# Fitting a helical minibinder to phosphoribosyl-AMP cyclohydrolase

A tryptophan lies on a short strand of bacterial phosphoribosyl-AMP cyclohydrolase, between an arginine-bearing turn and a small loop. This patch is part of the site facing a 64-residue, three-helix minibinder. All structures here are predicted, and every outcome is computed from them rather than measured.

The target: MKKTSDQSQPAGPDAVSFAPRNSIEQVEEQAELAPKFDADGLITCVTTDAESGEVLMLGYMNTDALARTITTGEAHYWSRSREVLWHKGATSGLVQEVVEMRIDDDQDAVWLRVKVAGSGASCHVGYFSCFYRQVPVGADRINGEALVFVERHKTFDPADVYGDAPNPTRL

The starting binder: QSASNFKELSPEEQFEVEEQIELFAISMSAIKQGASKENLREFLENAKKMGDEKLVKILEEALQ

In silico complex, binder last:
């Protein structure tokens, strides 16, 4: 059973309100924030490094994660595998500070441009971006579907430092 | 985390371990790229708060 806090808190003056989705024109052409959450209650979020423009990760937000990201200016995600809110960087101090949040035309995807301490965010496997391998396409499929690394080396290998370091990847 | 059974950790503990790994990665990249001593001290303080003794030693050596 998923457990949420039952503690009541007074609504703050900056509480986030999401408008209903009444018409295509209202959603696509007017100024109301009316996000479309999918059947699982989630909206996709692409996160980029604000300085370089590099895509760092793709994540998901439920209503709470989106609202907290808006009110705090720090990225919050919903972990589908763990079914909990994730305030990324809260423990390490490497929070993703939102420089700009955009929402797409039908409001079913969010784009975060973020700044992280140092030179940006790092992926848990030791690369700068979670998108560190290419899938060959079109004429570049010379060696079939073998992935091509865009970063030749990890900054470090977690197993070499932490031994049985956890691997978040699910098969 | 040094726990040998990651899946038995709470979701919050799992994120703590992942963030520890990320802090290590950004710190190593910062050292390699010649980051300022001010940036390295910030990472050192975060490593100390997390109790990552291996990373603390690495950052202290880089700051000498």

Each trial makes one or more swaps in the incumbent, the best binder so far.

## The first helix and its neighbors

Trial 1: what comes of Phe15Leu, Lys32Glu, Asn39Leu and Met50Gly together?

Result: the modelled interface improves, and all four swaps are kept. Leu15, in the first helix, still rests on target Arg82 and Trp86 but gives up Ser79 and Val84. In the second helix, Leu39 reaches target Gly118, while Gly50 loses methionine's contacts with Thr91 and Ser92. Glu32 has no steady partner. No single swap can take the credit.

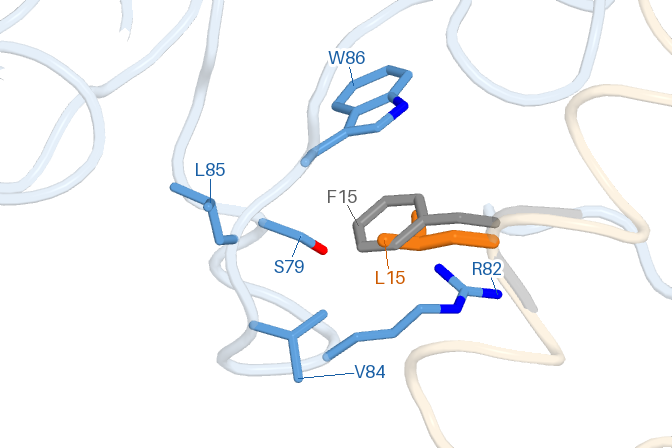
Phe15Leu near target Arg82, Val84 and Trp86, with the old side chain gray, the new one orange and the target blue. Throughout, dashed lines are the polar contacts of just the one model drawn; only those that persist from model to model count as bonds in the text.

Trial 2: how does Leu23Ile fare?

Result: the swap is computed to be unfavorable. Binder Leu23 lies against target Leu94, and with isoleucine the binder has no reliable placement. Branching closer to the backbone may suit this spot or the helix less well.

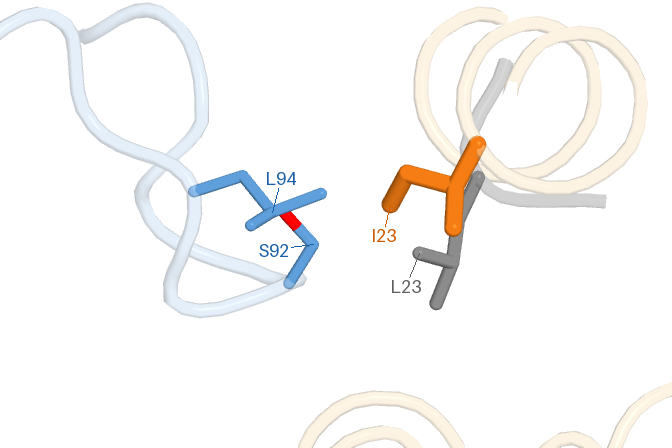
Leu23Ile beside target Ser92 and Leu94.

Trial 3: what about Glu12Trp, Phe43Ile and Asn46Phe?

Result: the modelled interface deteriorates sharply, leaving the binding mode uncertain. Binder Glu12 only grazed target Val84, but Phe43 covered target Leu94 and Asn46 hydrogen-bonded to the backbone of target Ser92. Phenylalanine's side chain cannot make that bond, one possible cost among several.

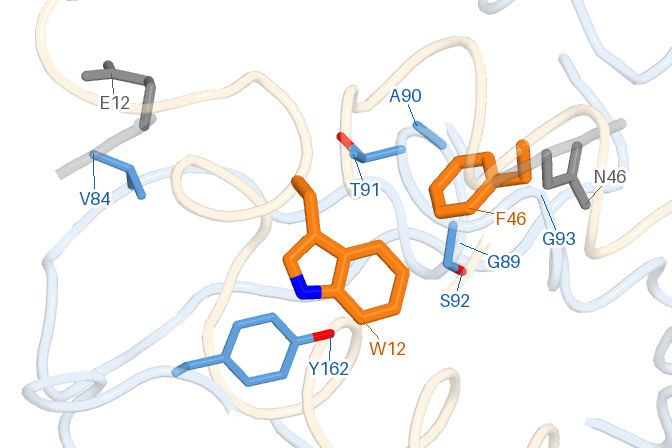
Asn46Phe and Glu12Trp laid onto the earlier pose, with target Val84 and Gly89 to Gly93.

Trial 4: where do Glu12Asp, Gln20Leu and Glu22Arg lead?

Result: the set is computed to be unfavorable, and no dependable pose emerges. Binder Glu12 and Gln20 had only faint contacts, whereas Glu22 formed a salt bridge with target Lys88. Placing a positive charge opposite that lysine is a plausible penalty.

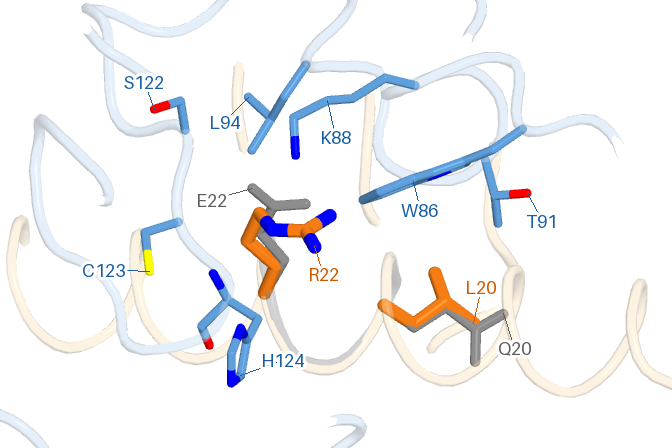
Glu22Arg and Gln20Leu near target Lys88, Thr91 and His124.

## The target's Gly89 loop and Arg82 turn

Trial 5: what happens with Glu19Met?

Result: the modelled interface deteriorates badly. Binder Glu19 hydrogen-bonds to target Trp86 and the backbone of Gly89, Ala90, Thr91 and Ser92. Methionine has similar reach but no carboxylate to accept those bonds, which probably explains why the prediction cannot settle on a pose.

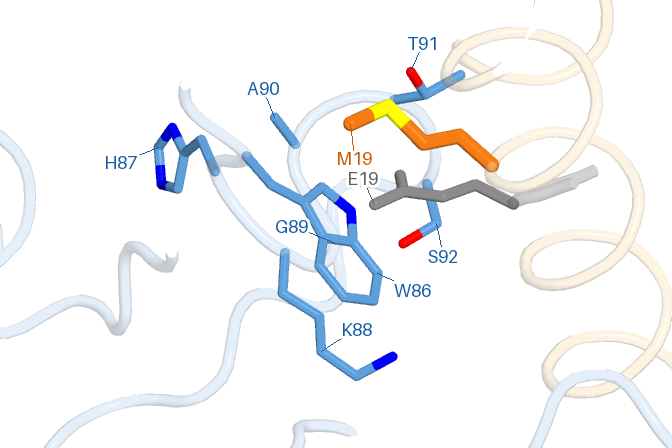
Glu19Met with target Trp86 and the loop from Lys88 to Ser92.

Trial 6: how do Glu18Asp and Lys54Arg play out?

Result: the pair is computed to be favorable and joins the incumbent. Asp18 keeps the salt bridge to target Arg82 but leaves Pro168. In the third helix, Arg54 bonds to the backbone of target Asp160, where lysine used Val161. Target Arg82 also gains contact with binder Phe6 and loses a hydrogen bond to Gln14. Both swaps preserve charge, and their effects cannot be separated.

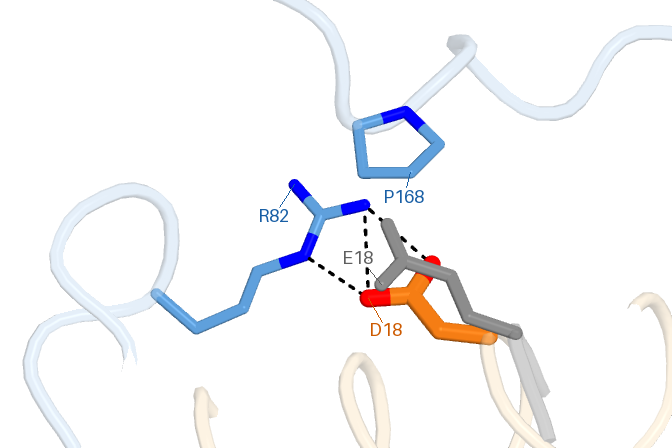
Glu18Asp with target Arg82 and Pro168.

Trial 7: what follows from Glu22Pro and Ser29Asp?

Result: the modelled interface deteriorates steeply, and the binder's position becomes uncertain. Proline removes the acid paired with target Lys88 and probably disrupts the first helix, since it lacks a backbone NH. Binder Ser29 had no steady contact to lose.

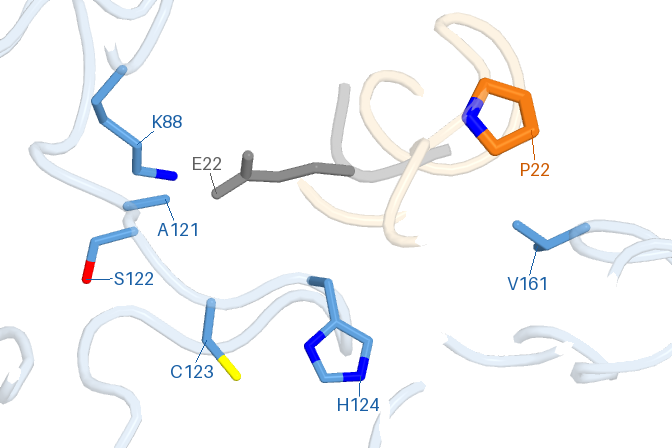
Glu22Pro laid onto the earlier pose, near target Lys88 and His124.

Trial 8: what do Asp18Tyr, Glu19Arg, Glu22Met and Phe24Trp do?

Result: together they are computed to be highly unfavorable, with no trustworthy pose. The binder loses the acids serving target Arg82, the Gly89 loop and Lys88, while the ring against target Val161 grows. Stripping out so much polar pairing is the likely cause.

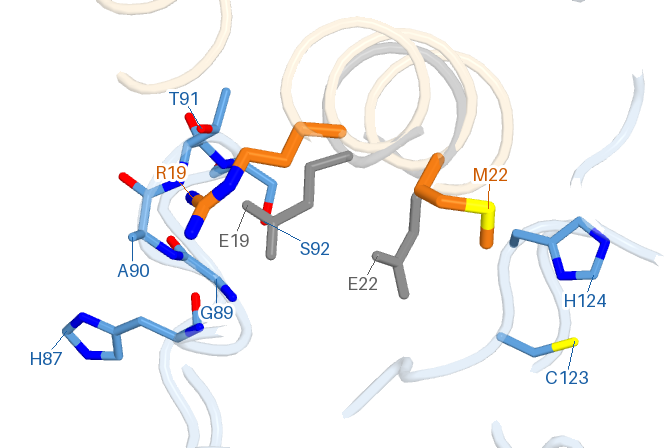
Glu19Arg and Glu22Met laid onto the earlier pose, with target Gly89 to Ser92 and His124.

## Along the first helix

Trial 9: how do Glu12Leu, Phe24Val, Glu32Asp and Gln33Phe fare?

Result: the modelled interface deteriorates. Phe33 finds target Tyr127, but Leu12 loses target Val84, Val24 loses Val161, and Asp32 drops a faint touch on Thr155. Binder Arg54's bond to target Asp160 also disappears. The new aromatic contact apparently does not cover these losses.

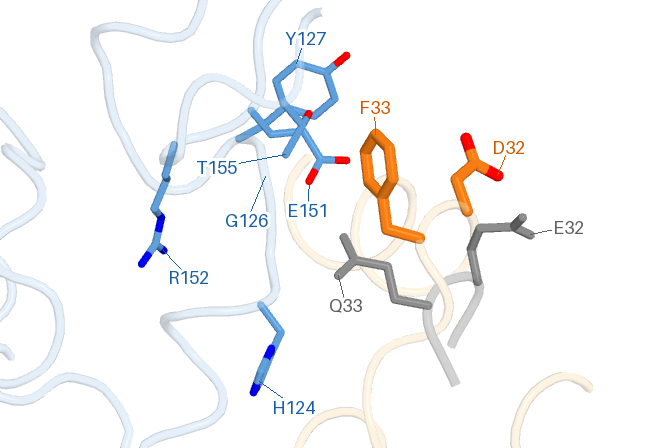
Gln33Phe and Glu32Asp near target Tyr127, Arg152 and Thr155.

Trial 10: what does Gln20Met bring?

Result: the swap is computed to be favorable and is carried forward. Glutamine only brushed target Thr91. Methionine settles against it, and the binder backbone here hydrogen-bonds to target Tyr162. Binder Glu19 also gains contact with target Ser92. A flexible, nonpolar chain seems to fill this space better.

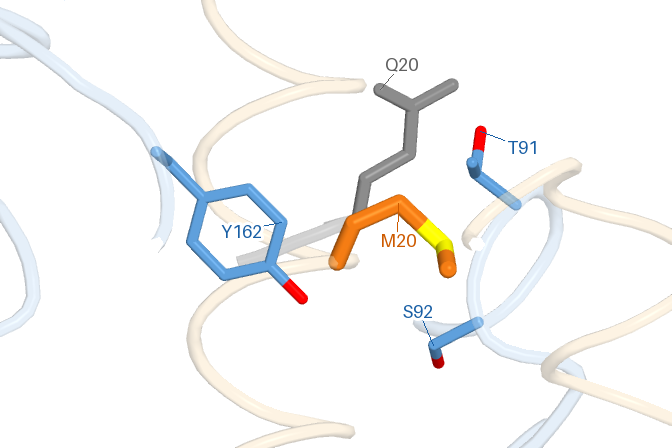
Gln20Met with target Thr91, Ser92 and Tyr162.

Trial 11: what is the effect of Glu16Asp, Glu22Asp and Ala25Gly?

Result: the modelled interface deteriorates. Asp16 adds a hydrogen bond to target Thr91 and Asp22 retains the salt bridge to target Lys88, but Gly25 keeps little of alanine's contact with target Phe156. All three new residues are poorer helix formers, a possible cost that contacts would not show.

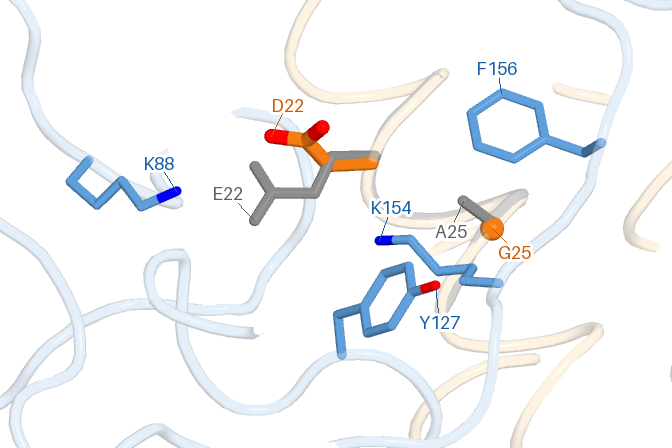
Glu22Asp and Ala25Gly with target Lys88 and Phe156.

Trial 12: what about Glu19Leu?

Result: this is computed to be strongly unfavorable, and the binder cannot be placed with confidence. Like methionine, leucine offers no hydrogen-bond acceptor to target Trp86 or the Gly89 loop. Nonpolar bulk appears to be no substitute here.

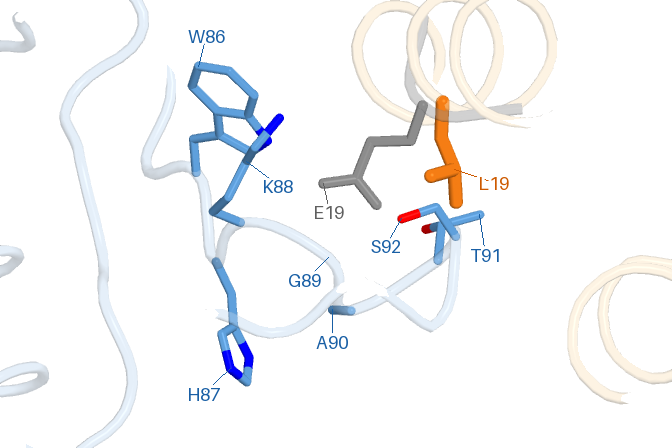
Glu19Leu laid onto the earlier pose, with target Trp86 and Gly89 to Ser92.

Trial 13: where do Ala3Tyr, Glu8Asp and Ala25Lys take the design?

Result: the modelled interface improves, making this the new incumbent. In the binder's opening loop, a glancing contact with target Asp164 becomes a backbone hydrogen bond from Tyr3, while position 8 stays unengaged. Lys25 lies on target Phe156, perhaps using its long hydrocarbon stem. Nearby, binder Ile26 gains target Tyr127 and Phe128, and Met28 gains Lys154. The broader contact may explain the gain, which belongs to the set.

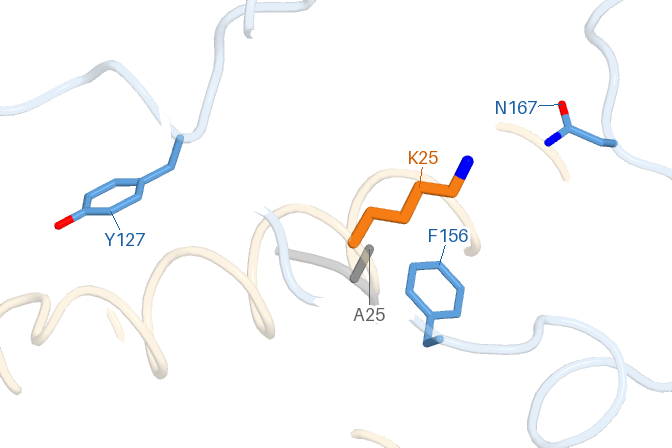
Ala25Lys near target Tyr127, Phe156 and Asn167.

## The hydrophobic patches and the target's loops

Trial 14: how does Phe43Trp fare?

Result: the modelled interface deteriorates markedly. Phe43, in the binder's second helix, sits on target Leu94 and Phe128, whereas tryptophan merely skims Tyr127. The pose shifts, and binder Leu15, Glu19 and Met20 each lose a contact. The larger ring presumably does not fit where phenylalanine did.

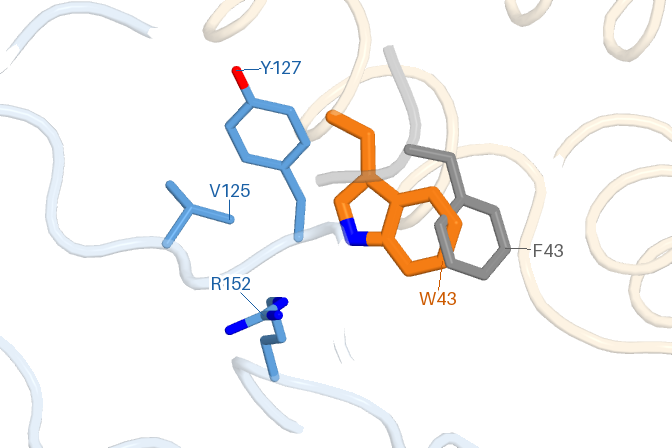
Phe43Trp with target Val125, Tyr127 and Arg152, the old binder laid onto the new pose.

Trial 15: what comes of Tyr3Lys and Pro11Phe?

Result: the pair is computed to be very unfavorable. Lys3 loses the backbone bond to target Asp164, and Phe11 meets target Arg82 where proline met Val84. Far along the helix, binder Ser29 and Glu32 let go of target Arg152, and Met28 moves from target Lys154 to Phe156. The local contacts do not explain these distant changes.

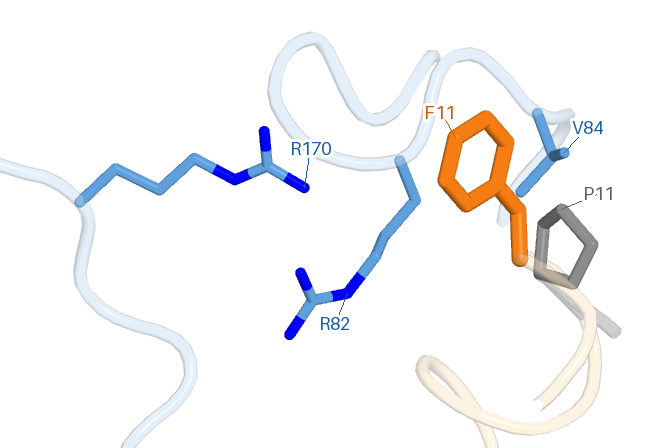
Pro11Phe with target Arg82, Val84 and Arg170.

Trial 16: what happens with Glu19Asp?

Result: the modelled interface deteriorates substantially. Aspartate still bonds to target Trp86 and the backbone of Gly89 to Thr91, but no longer reaches Ser92. The pose shifts, and despite some new contacts, binder Phe6, Ile26 and Met28 lose target Arg82, Tyr127 and Lys154, respectively. The shorter acid may pull the helix out of position, suggesting that reach matters alongside charge.

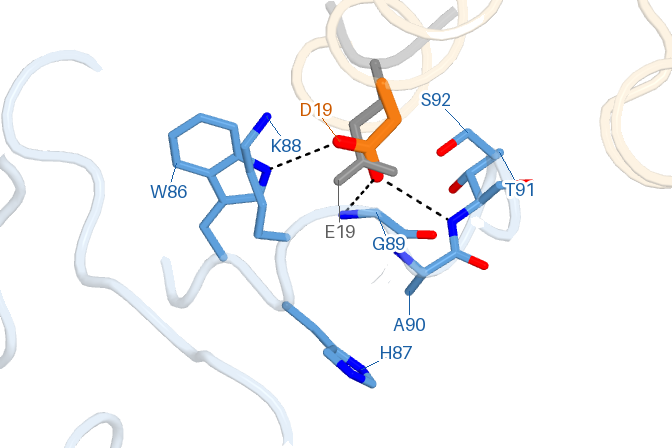
Glu19Asp with target Trp86 and Gly89 to Ser92.

Trial 17: what do Phe43Ala, Asp52Ser and Arg54Ala do?

Result: the combination is computed to be heavily unfavorable. Ala43 leaves target Leu94 and Phe128, Ser52 loses the hydrogen bond to target Tyr162, and Ala54 loses target Asp160 and Val161. The binder shifts, and its first helix sheds contacts too. The smaller side chains probably remove support from both the hydrophobic patch and the target's short Asp160 helix.

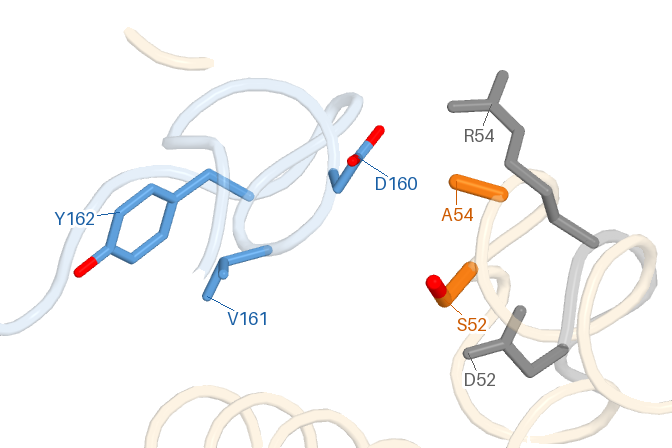
Arg54Ala and Asp52Ser with target Asp160, Val161 and Tyr162.

Trial 18: what follows from Leu15Trp, Met20Trp and Glu42Leu?

Result: the modelled interface deteriorates severely, and no clear pose remains. Binder Leu15 fitted against target Arg82, Val84 and Trp86, Met20 against Thr91 and Tyr162, and Glu42 against Gly118. Two tryptophans may crowd the first helix off the surface, though the swap at 42 could contribute.

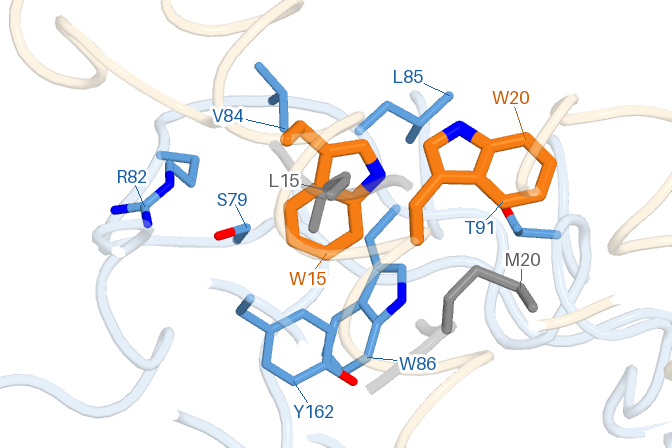
Leu15Trp and Met20Trp with target Arg82, Val84, Trp86, Thr91 and Tyr162.

Trial 19: what does Glu19Arg do alone?

Result: it is computed to be deeply unfavorable, again without a reliable pose. Arginine brings a long, positive hydrogen-bond donor to target Trp86 and the Gly89 loop, which appear to need an acceptor. This swap alone could account for the outcome of trial 8.

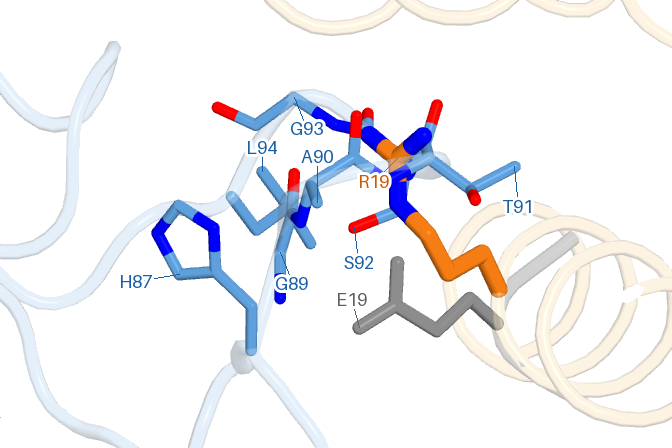
Glu19Arg laid onto the earlier pose, with target Gly89 to Leu94.

## The whole interface

The best design is the incumbent from trial 13, carrying the swaps of trials 1, 6, 10 and 13. Its modelled interface is confidently predicted and far better than the starting one.

Its sequence: QSYSNFKDLSPEEQLEVDEMIELFKISMSAIEQGASKELLREFLENAKKGGDERLVKILEEALQ

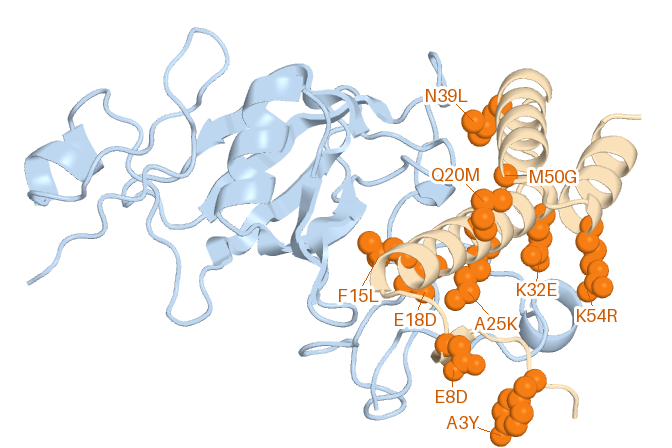
The final complex, with the target pale blue, the binder pale orange and the side chains that differ from the start as orange spheres.

Above all, the predictions favor glutamate at binder position 19, bonded to target Trp86 and the Gly89 to Ser92 backbone. Nonpolar, positive and shorter acidic replacements are all computed to be far worse. Single swaps also support methionine over glutamine at 20, against target Thr91 and Tyr162; leucine over isoleucine at 23, against Leu94; and phenylalanine over tryptophan at 43, against Leu94 and Phe128.

The remaining evidence comes from grouped swaps and is less certain. It favors acids at binder positions 18 and 22 for target Arg82 and Lys88, and leucine at 15 beside target Trp86. Phenylalanine at 24 and lysine at 25 cover target Phe156, while binder Asn46, Asp52 and Arg54 hydrogen-bond to target Ser92, Tyr162 and Asp160, respectively. The predictions argue against removing those acids, trimming the supporting side chains, adding tryptophan at close contacts, or putting proline or glycine in the middle of the first helix.